Mutating a minibinder against a UspA domain-containing protein

The target is a UspA domain-containing protein from Planctomycetaceae.

Target sequence: MSGQPSSLTVVPIDFSDNTPAVLEQALLLASSPDDIRCIHVLSNQANMSPGTLWGDVDDEKRHKAVKKYFIDHYGEFNVSQNQLEVRIGSPGFVIADYAKEIKAHLIVISSHGRHGLPRLLLGSVTERVIREAHCDVYVLRTQK

Starting binder sequence: MRIKILEEDPFEGKYIIIYDPDNGYYLFLNKKVLDPERMEELLKKFYEIAKKTLEEKEKKEKQ

Co-folded model of the target and the binder:
């Protein structure tokens, strides 16, 4: 039953074994699957040295391949291709910037760290997201 | 269920950090954008996820 304002939830997707768990928890935290906004950050090959023909890196093909892979592997989570943003850059900063740009209220992200409390070292991407975020952040520590 | 508030803030006071030690889940509530109604909703969902995860572990152990 929808009686409350929509609230966007950003879900960074790294296509690891953790991706299904992250999506599952994001869907539990969101009011509806339509509030999910996934983002994948590609390595920045477009920053190749000067003198490289910038048309050699086909970003359009990379984006299409990522979106096709996403649907082929995660379509069961009731999120669509239109809910996946693909960007190039430094993952932590790009994720936080994207969340701010779309005015998201929550970022749901995994951590590879198996560190116990209270000495929390979350991995570089997750820690950067938390440092830069302008919204709430939910972190699920992945375990075997 | 032993959900806790973390006393240490490694992010210089930016967050209220709530932790579920049984599952390893962390909720970072950003103090600059606190909205009591959204916070209450997130806390309820956080608790429900923790409870559901525990129930699924117990169900697996009975198999």
């Amino acid at each position: 039953m929808s009686g409350q304002p929509s609230s966007l939830t950003v879900v960074p997707i790294d296509f690891s074994d953790n991706t299904p768990a992250v999506l599952e928890q994001a869907l539990l935290l969101a009011s509806s699957p339509d509030d999910i906004r996934c983002i994948h950050v590609l390595s920045n090959q477009a920053n190749m040295s000067p003198g490289t023909l910038w048309g050699d890196v086909d970003d359009e093909k990379r984006h299409k391949a990522v979106k096709k892979y996403f649907i082929d592997h995660y379509g069961e989570f009731n999120v669509s291709q239109n809910q996946l943003e693909v960007r190039i850059g430094s993952p932590g900063f790009v994720i936080a910037d994207y969340a701010k740009e779309i005015k998201a209220h929550l970022i749901v992200i995994s951590s590879h760290g198996r560190h116990g409390l209270p000495r929390l070292l979350l991995g570089s991407v997750t820690e950067r997201v938390i440092r830069e975020a302008h919204c709430d952040v939910y972190v699920l520590r992945t375990q075997k | 269920m032993r959900i806790k508030i973390l006393e240490e803030d490694p992010f210089e006071g930016k967050y209220i950090i709530i932790y579920d030690p049984d599952n390893g889940y962390y909720l970072f509530l950003n103090k600059k954008v606190l909205d009591p109604e959204r916070m209450e909703e997130l806390l309820k969902k956080f608790y429900e996820i923790a409870k559901k995860t525990l129930e699924e572990k117990e169900k697996k152990e009975k198999q």

All structures and binding outcomes described here are computed, and none has been measured.

Gly24Gln, in the binder's third strand, is predicted to leave binding unchanged. Glutamine keeps the backbone hydrogen bond to target Arg141, rests against that residue and bonds to the backbone of target Gly116. These additions bring no evident benefit, and the starting design remains the running best.

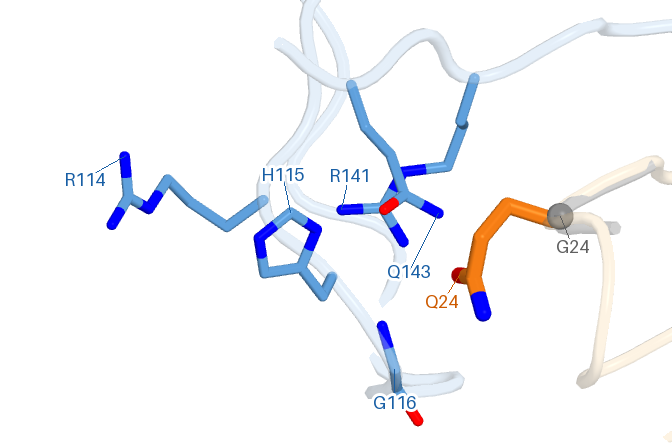
Gly24Gln near target Gly116 and Arg141, with the old side chain gray, the new one orange and target residues blue. Throughout, dashed lines are the polar contacts of just the one model drawn; only those that persist from model to model count as bonds in the text.

Pro21Met is predicted to strengthen binding and becomes the running best. Neither residue makes lasting contact with the target from this loop. Nearby, binder Tyr26 gains contact with target Leu122 and Val139, while binder Gly24 loses its bond to target Arg141. Removing the rigid proline may let the adjoining strand settle differently.

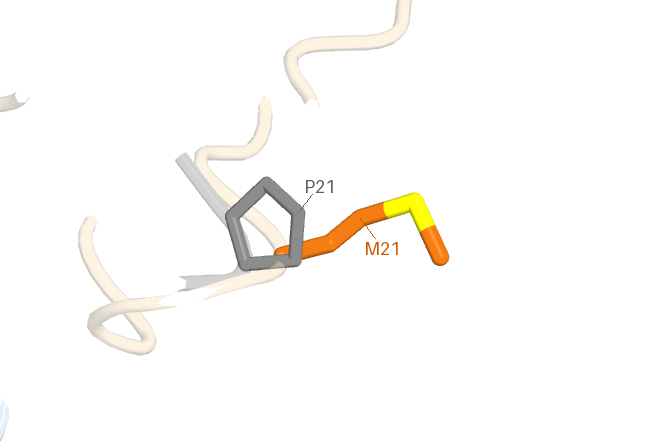
Pro21Met, with no target residue near enough to draw.

The variant Phe11His/Lys14Met/Gly24Ser is predicted to bind far more weakly and is dropped. Histidine keeps phenylalanine's contact with target Ile130 but loses Arg131. Methionine makes none of lysine's hydrogen bonds to the target backbone at Ile130, Arg131 and Ala133, although serine restores the bond to Arg141. Lysine suits the exposed carbonyls at a helix end, so its loss is a plausible cause, but the mutations are not separated.

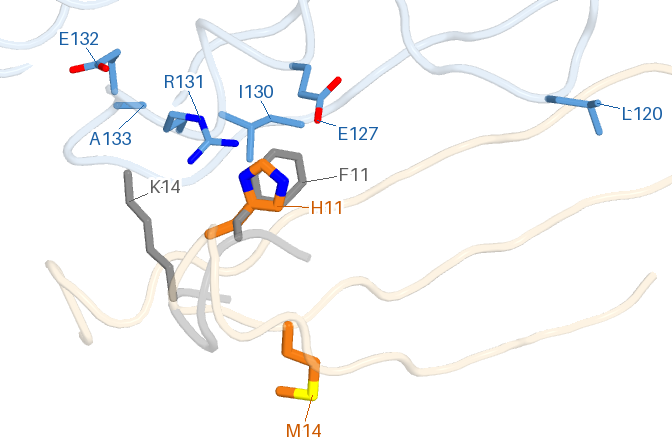
Phe11His and Lys14Met beside target Ile130, Arg131 and Ala133.

Tyr15Leu/Asn23Ser/Tyr26Leu is predicted to weaken binding and is not kept. Binder Leu15 only grazes target Ile130, which tyrosine both touched and hydrogen-bonded, and neighboring Lys14 loses its bonds to target Ile130 and Ala133. Binder Leu26 stays paired with target Val139 but leaves Leu120 and Leu122, while the serine remains peripheral. The disturbance around target Ile130 may account for the loss.

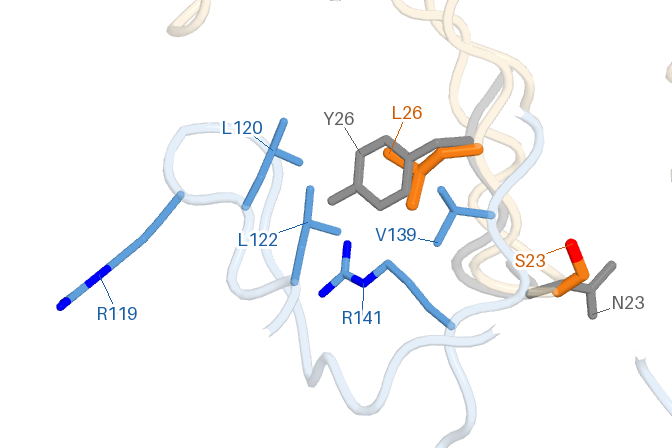
Tyr26Leu and Asn23Ser with target Leu120, Leu122, Val139 and Arg141.

Tyr26Leu/Leu27Ile/Phe28Arg is predicted to be very harmful and is discarded. The binder adopts a different pose, in which its residue 27 replaces residue 28 as the backbone partner of target Val137. Phenylalanine lay among target Leu122, Ile130, Val137 and Val139, whereas arginine forms a salt bridge with Asp136. That charge pair apparently cannot make up for the altered strand pairing and packing.

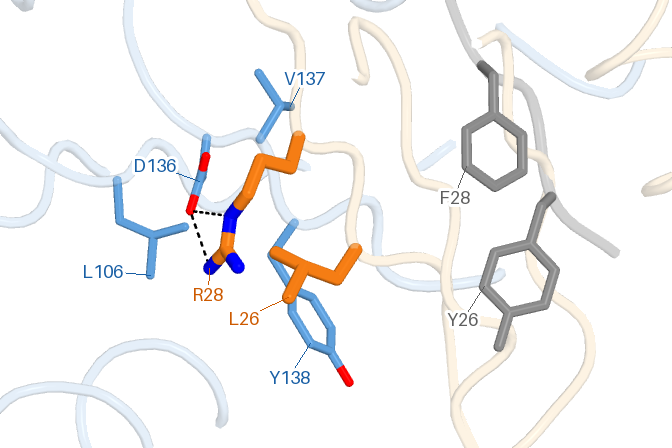
Tyr26Leu and Phe28Arg near target Asp136 and Tyr138, with the old binder laid onto the new pose.

For Pro10Val, the prediction is no change in binding. This loop position loses its contact with target Leu120, while binder Tyr19 gains a hydrogen bond to the backbone of target Gly116. The proline contact seems dispensable or compensated, and the running best still carries only Pro21Met.

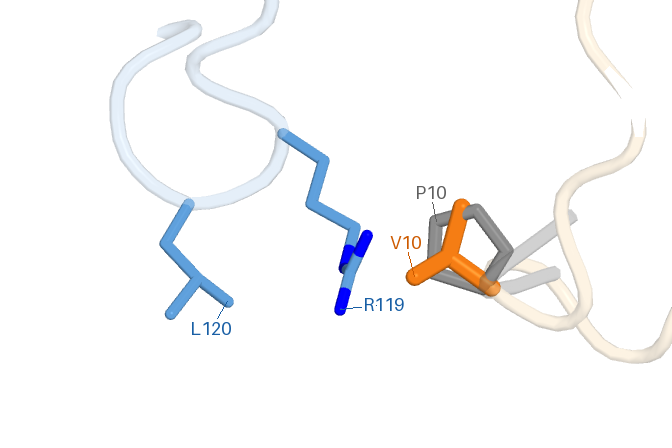
Pro10Val beside target Arg119 and Leu120.

Lys45Phe, in the binder's helix, is predicted to weaken binding greatly, so lysine stays. Phenylalanine lies against target Leu28 and Leu29 but cannot reproduce lysine's hydrogen bonds to the backbone of Leu29 and Ala30. Binder Tyr25 and Ile49 also lose contact with target Gln25 and Leu28, respectively. A bulky ring probably fits this target helix end less well than a flexible chain tipped with an amine.

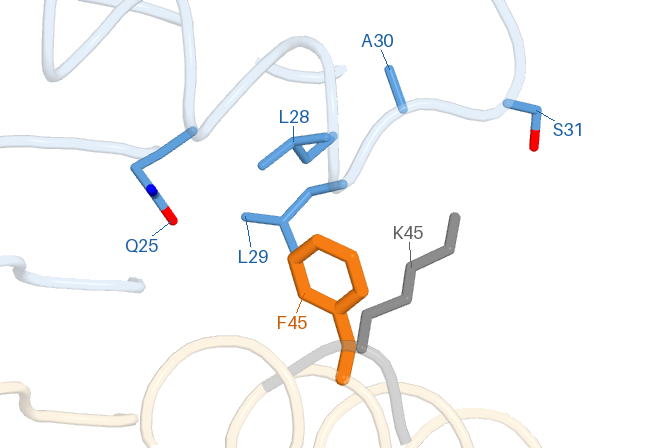
Lys45Phe with target Leu28, Leu29 and Ala30.

With Leu27Ile/Phe28Arg/Leu29Pro, the design is predicted to bind much more weakly and is set aside. No reliable placement on the target emerges, so new contacts cannot be read. Arginine replaces a ring that occupied a hydrophobic patch, and proline tends to disrupt strands, so either could contribute.

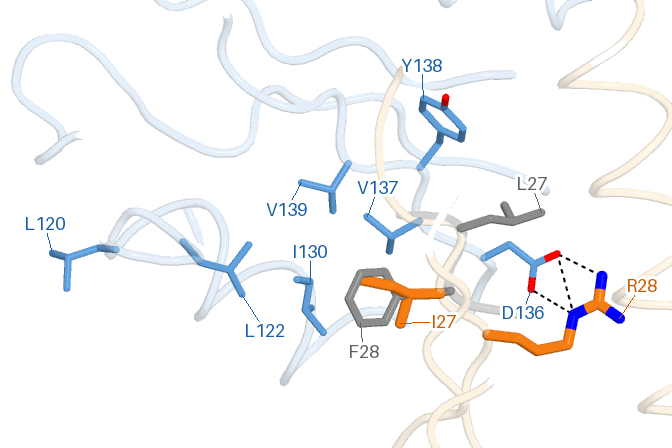
Phe28Arg and Leu27Ile with target Ile130, Val137 and Tyr138.

Tyr25Arg is predicted to be harmless, with no gain to carry forward. Arginine gives up tyrosine's hydrogen bond and packing with target Gln25 but still covers Tyr138 and Leu140, and binder Gly24 regains its bond to target Arg141. Arginine's long hydrocarbon stem may stand in for the ring.

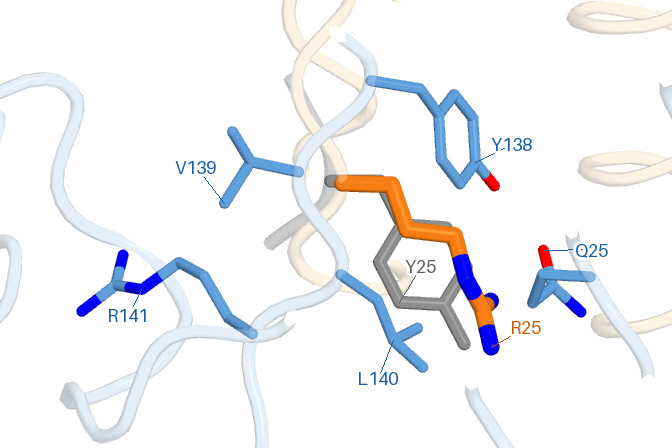
Tyr25Arg near target Gln25, Tyr138 and Leu140.

The variant Tyr25Asn/Tyr26Leu/Thr53Gln is predicted to bind more tightly, and its mutations join Pro21Met in the running best. Asparagine loses target Gln25 but keeps touching Tyr138 and Leu140, adding hydrogen bonds to Tyr138 and the Arg141 backbone. Leucine retains the pairing with target Val139 and contact with Leu120, trading packing on Leu122 and Val139 for His115, which binder Tyr19 now touches too. Glutamine merely brushes target Gln25. The new hydrogen bonds could explain the gain, but no single mutation can be credited.

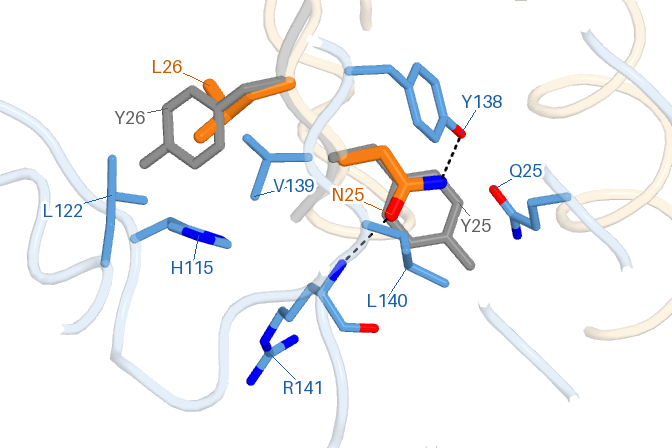
Tyr26Leu and Tyr25Asn with target His115, Tyr138, Val139 and Arg141.

Asp35Asn is predicted to be neutral and is not adopted. Aspartate hardly reaches target Gln4 from this loop, and asparagine has no persistent partner, so the charge appears to matter little.

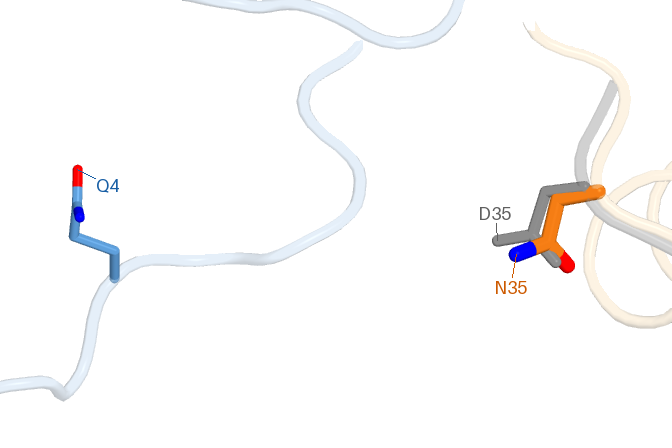
Asp35Asn near target Gln4.

Weaker binding is predicted for Leu29Gln, and the binder keeps its leucine. Both side chains only skim target Asp136, so the contacts do not explain the result. A hydrophobic residue here may help support the binder's own fold.

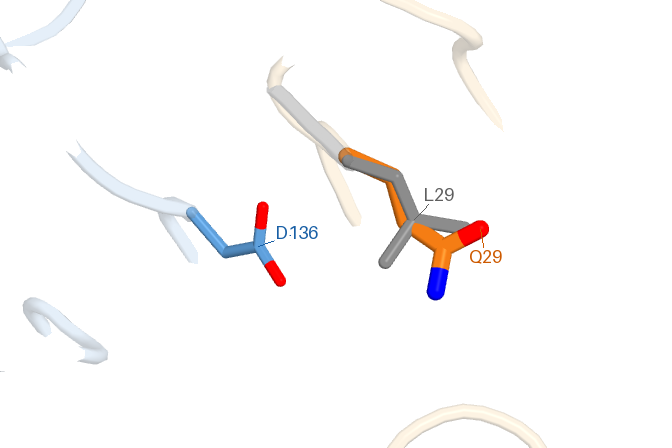
Binder mutation Leu29Gln beside target Asp136.

Glu41Tyr is predicted to make no difference, leaving the running best as it is. Where glutamate had no steady partner, tyrosine touches target Leu29 and bonds to its backbone. However, binder Lys45 exchanges its bonds to target Leu29 and Ala30 for a bond to Leu28, and binder Arg38 loses its bond to target His105. Gains and losses may cancel.

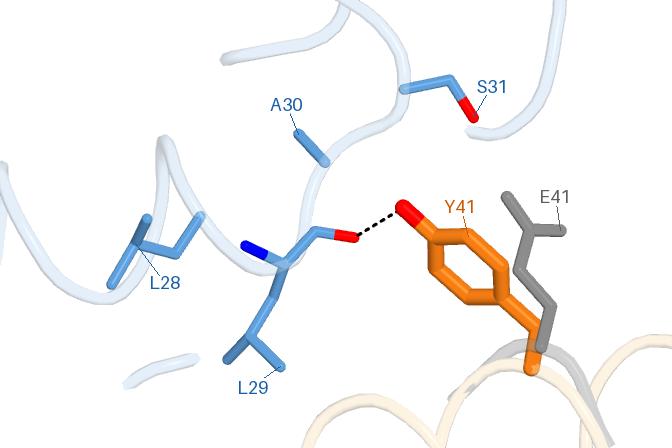
Glu41Tyr with target Leu28, Leu29 and Ala30.

Phe28Arg on its own is predicted to weaken binding sharply and is rejected. Arginine keeps the backbone pairing with target Val137 and adds hydrogen bonds to the backbone of Ile130, Ala133 and Cys135, but loses phenylalanine's contact with Val139. Meanwhile, binder Lys14 loses its bonds to target Ile130 and Arg131. The likely cost is placing a charge in a hydrophobic patch, where it also competes with the lysine. New hydrogen bonds need not mean a better interface.

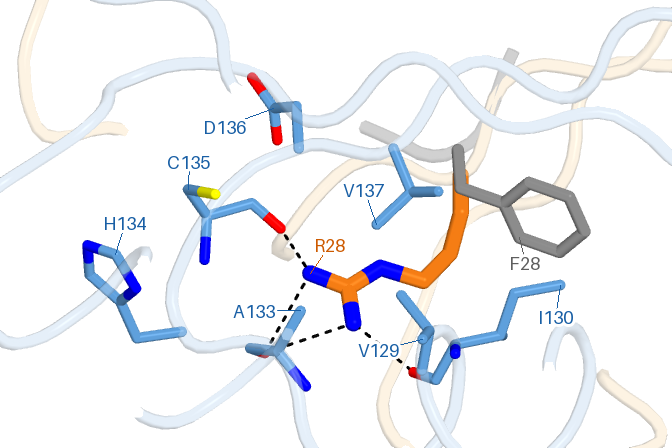
Phe28Arg among target Ile130, Ala133, Cys135 and Val137.

Leu6Ala/Tyr19Asn/Asn25His is predicted to be harmful and goes no further. Alanine loses leucine's contacts with target Leu117 and Leu120, and binder residues 19, 24 and 26 all let go of target His115. The new histidine keeps the bond to the target Arg141 backbone but not the bond to Tyr138. Uncovering the target loop around His115 and Leu120 may be responsible, although the individual effects are unknown.

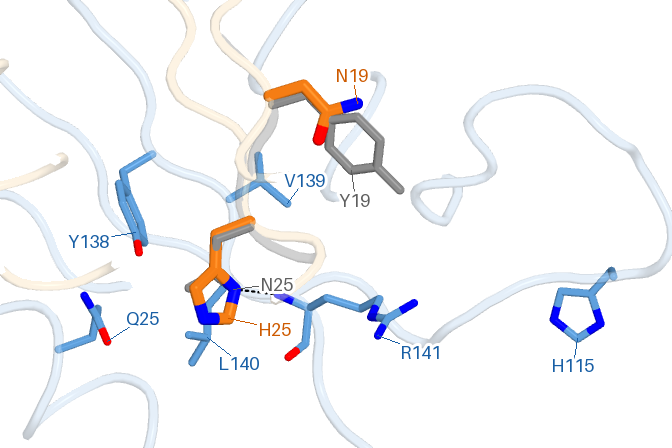
Asn25His and Tyr19Asn with target His115, Tyr138 and Arg141.

Leu27Val is predicted to be harmless but is not taken up. Valine rests on target Tyr138 as leucine did, suggesting that a smaller hydrophobic side chain suffices. Binder Pro10 and Leu26 lose contact with target Leu120 and His115, respectively, at no apparent cost.

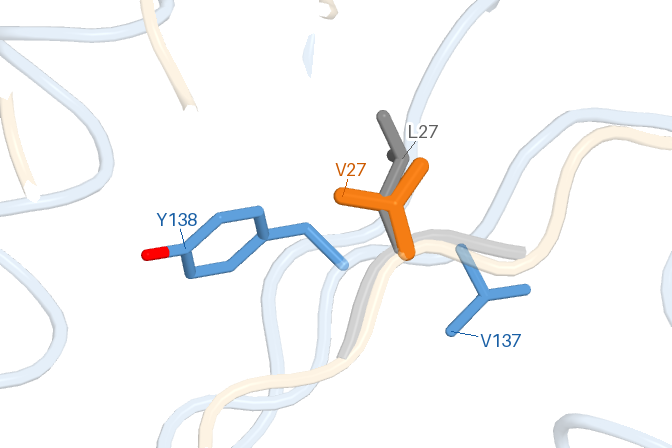
Leu27Val beside target Val137 and Tyr138.

The variant Phe28Leu/Leu29Ile/Asp35Ser is predicted to bind about as tightly as the running best, which stands. The new leucine loses target Val139 but preserves contact with Ile130 and Val137, along with the backbone pairing, and binder Leu26 picks up target Val139. Isoleucine stays at the margin of the interface, and serine makes no lasting contact. Binder positions 28 and 29 seem to need hydrophobic character more than a particular shape.

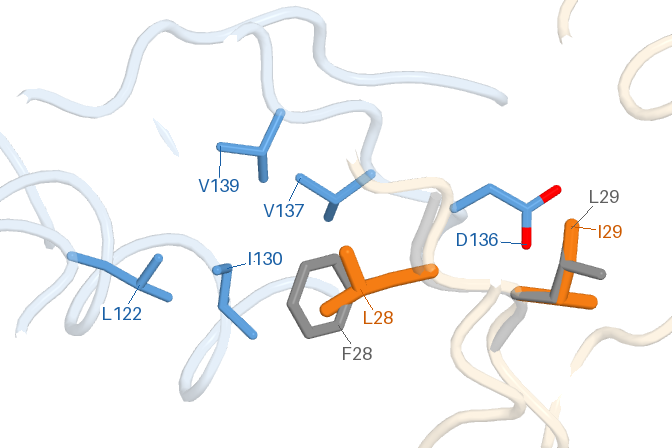
Phe28Leu and Leu29Ile with target Ile130, Asp136 and Val137.

Arg38Lys leaves predicted binding unchanged, so arginine is retained. Lysine makes the same kinds of contact with target His105, both packing and hydrogen bonding, and either long, positive side chain appears to serve.

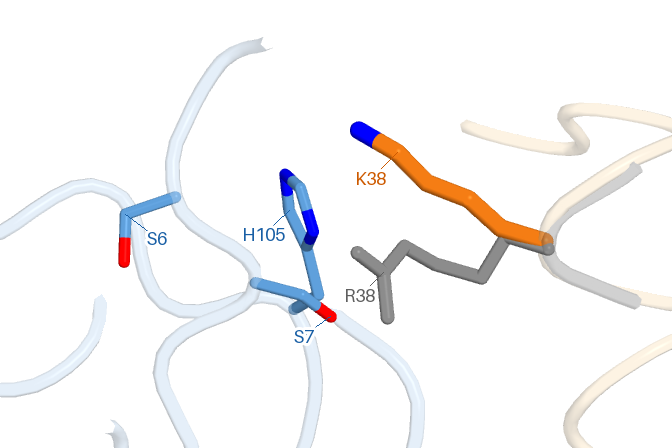
Arg38Lys near target His105.

Phe11Tyr is predicted to be neutral and is not carried forward. The ring still lies on target Ile130 and Arg131, and tyrosine adds packing and a hydrogen bond with Glu127. That bond may do little more than replace bonds to water.

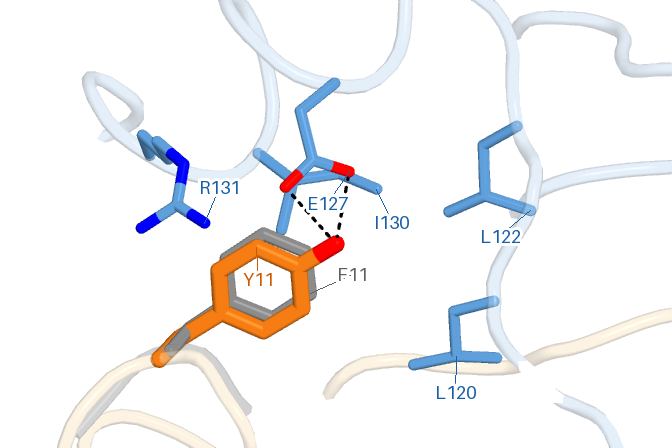
Phe11Tyr with target Glu127, Ile130 and Arg131.

The best design overall is Pro21Met/Tyr25Asn/Tyr26Leu/Thr53Gln. It is predicted to bind more tightly than the starting design, and its interface is modelled with confidence.

Final binder sequence: MRIKILEEDPFEGKYIIIYDMDNGNLLFLNKKVLDPERMEELLKKFYEIAKKQLEEKEKKEKQ

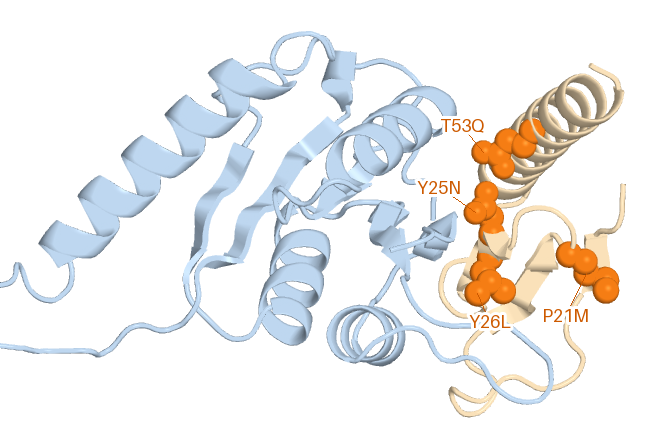
The final complex, with the target pale blue, the binder pale orange and side chains that differ from the start as orange spheres.

The predictions favor a binder whose third strand pairs with the target's, with binder residues 26 and 28 bonded to the backbone of target Val139 and Val137. Binder position 28 calls for a hydrophobic side chain, phenylalanine or leucine, against target Ile130 and Val137. Binder position 27 accepts leucine or valine against target Tyr138, and the binder's position 29 does best with a hydrophobic residue despite scant contact. In the binder, Asn25 and Leu26 are favored as a set with Gln53, and methionine is preferred to proline at position 21, probably for indirect reasons.

Around this strand, the predictions favor hydrogen bond donors at the target's helix ends. The clearest case is binder Lys45 at target Leu29 and Ala30. Evidence from combined mutations also supports keeping binder Lys14 and Tyr15 near target Ile130, and large side chains at binder positions 6 and 19 over the target loop from His115 to Leu120. The changes to avoid in the binder are arginine at 28, glutamine and probably proline at 29, and phenylalanine at 45. Extra hydrogen bonds from binder positions 11, 24 and 41 bring no predicted gain.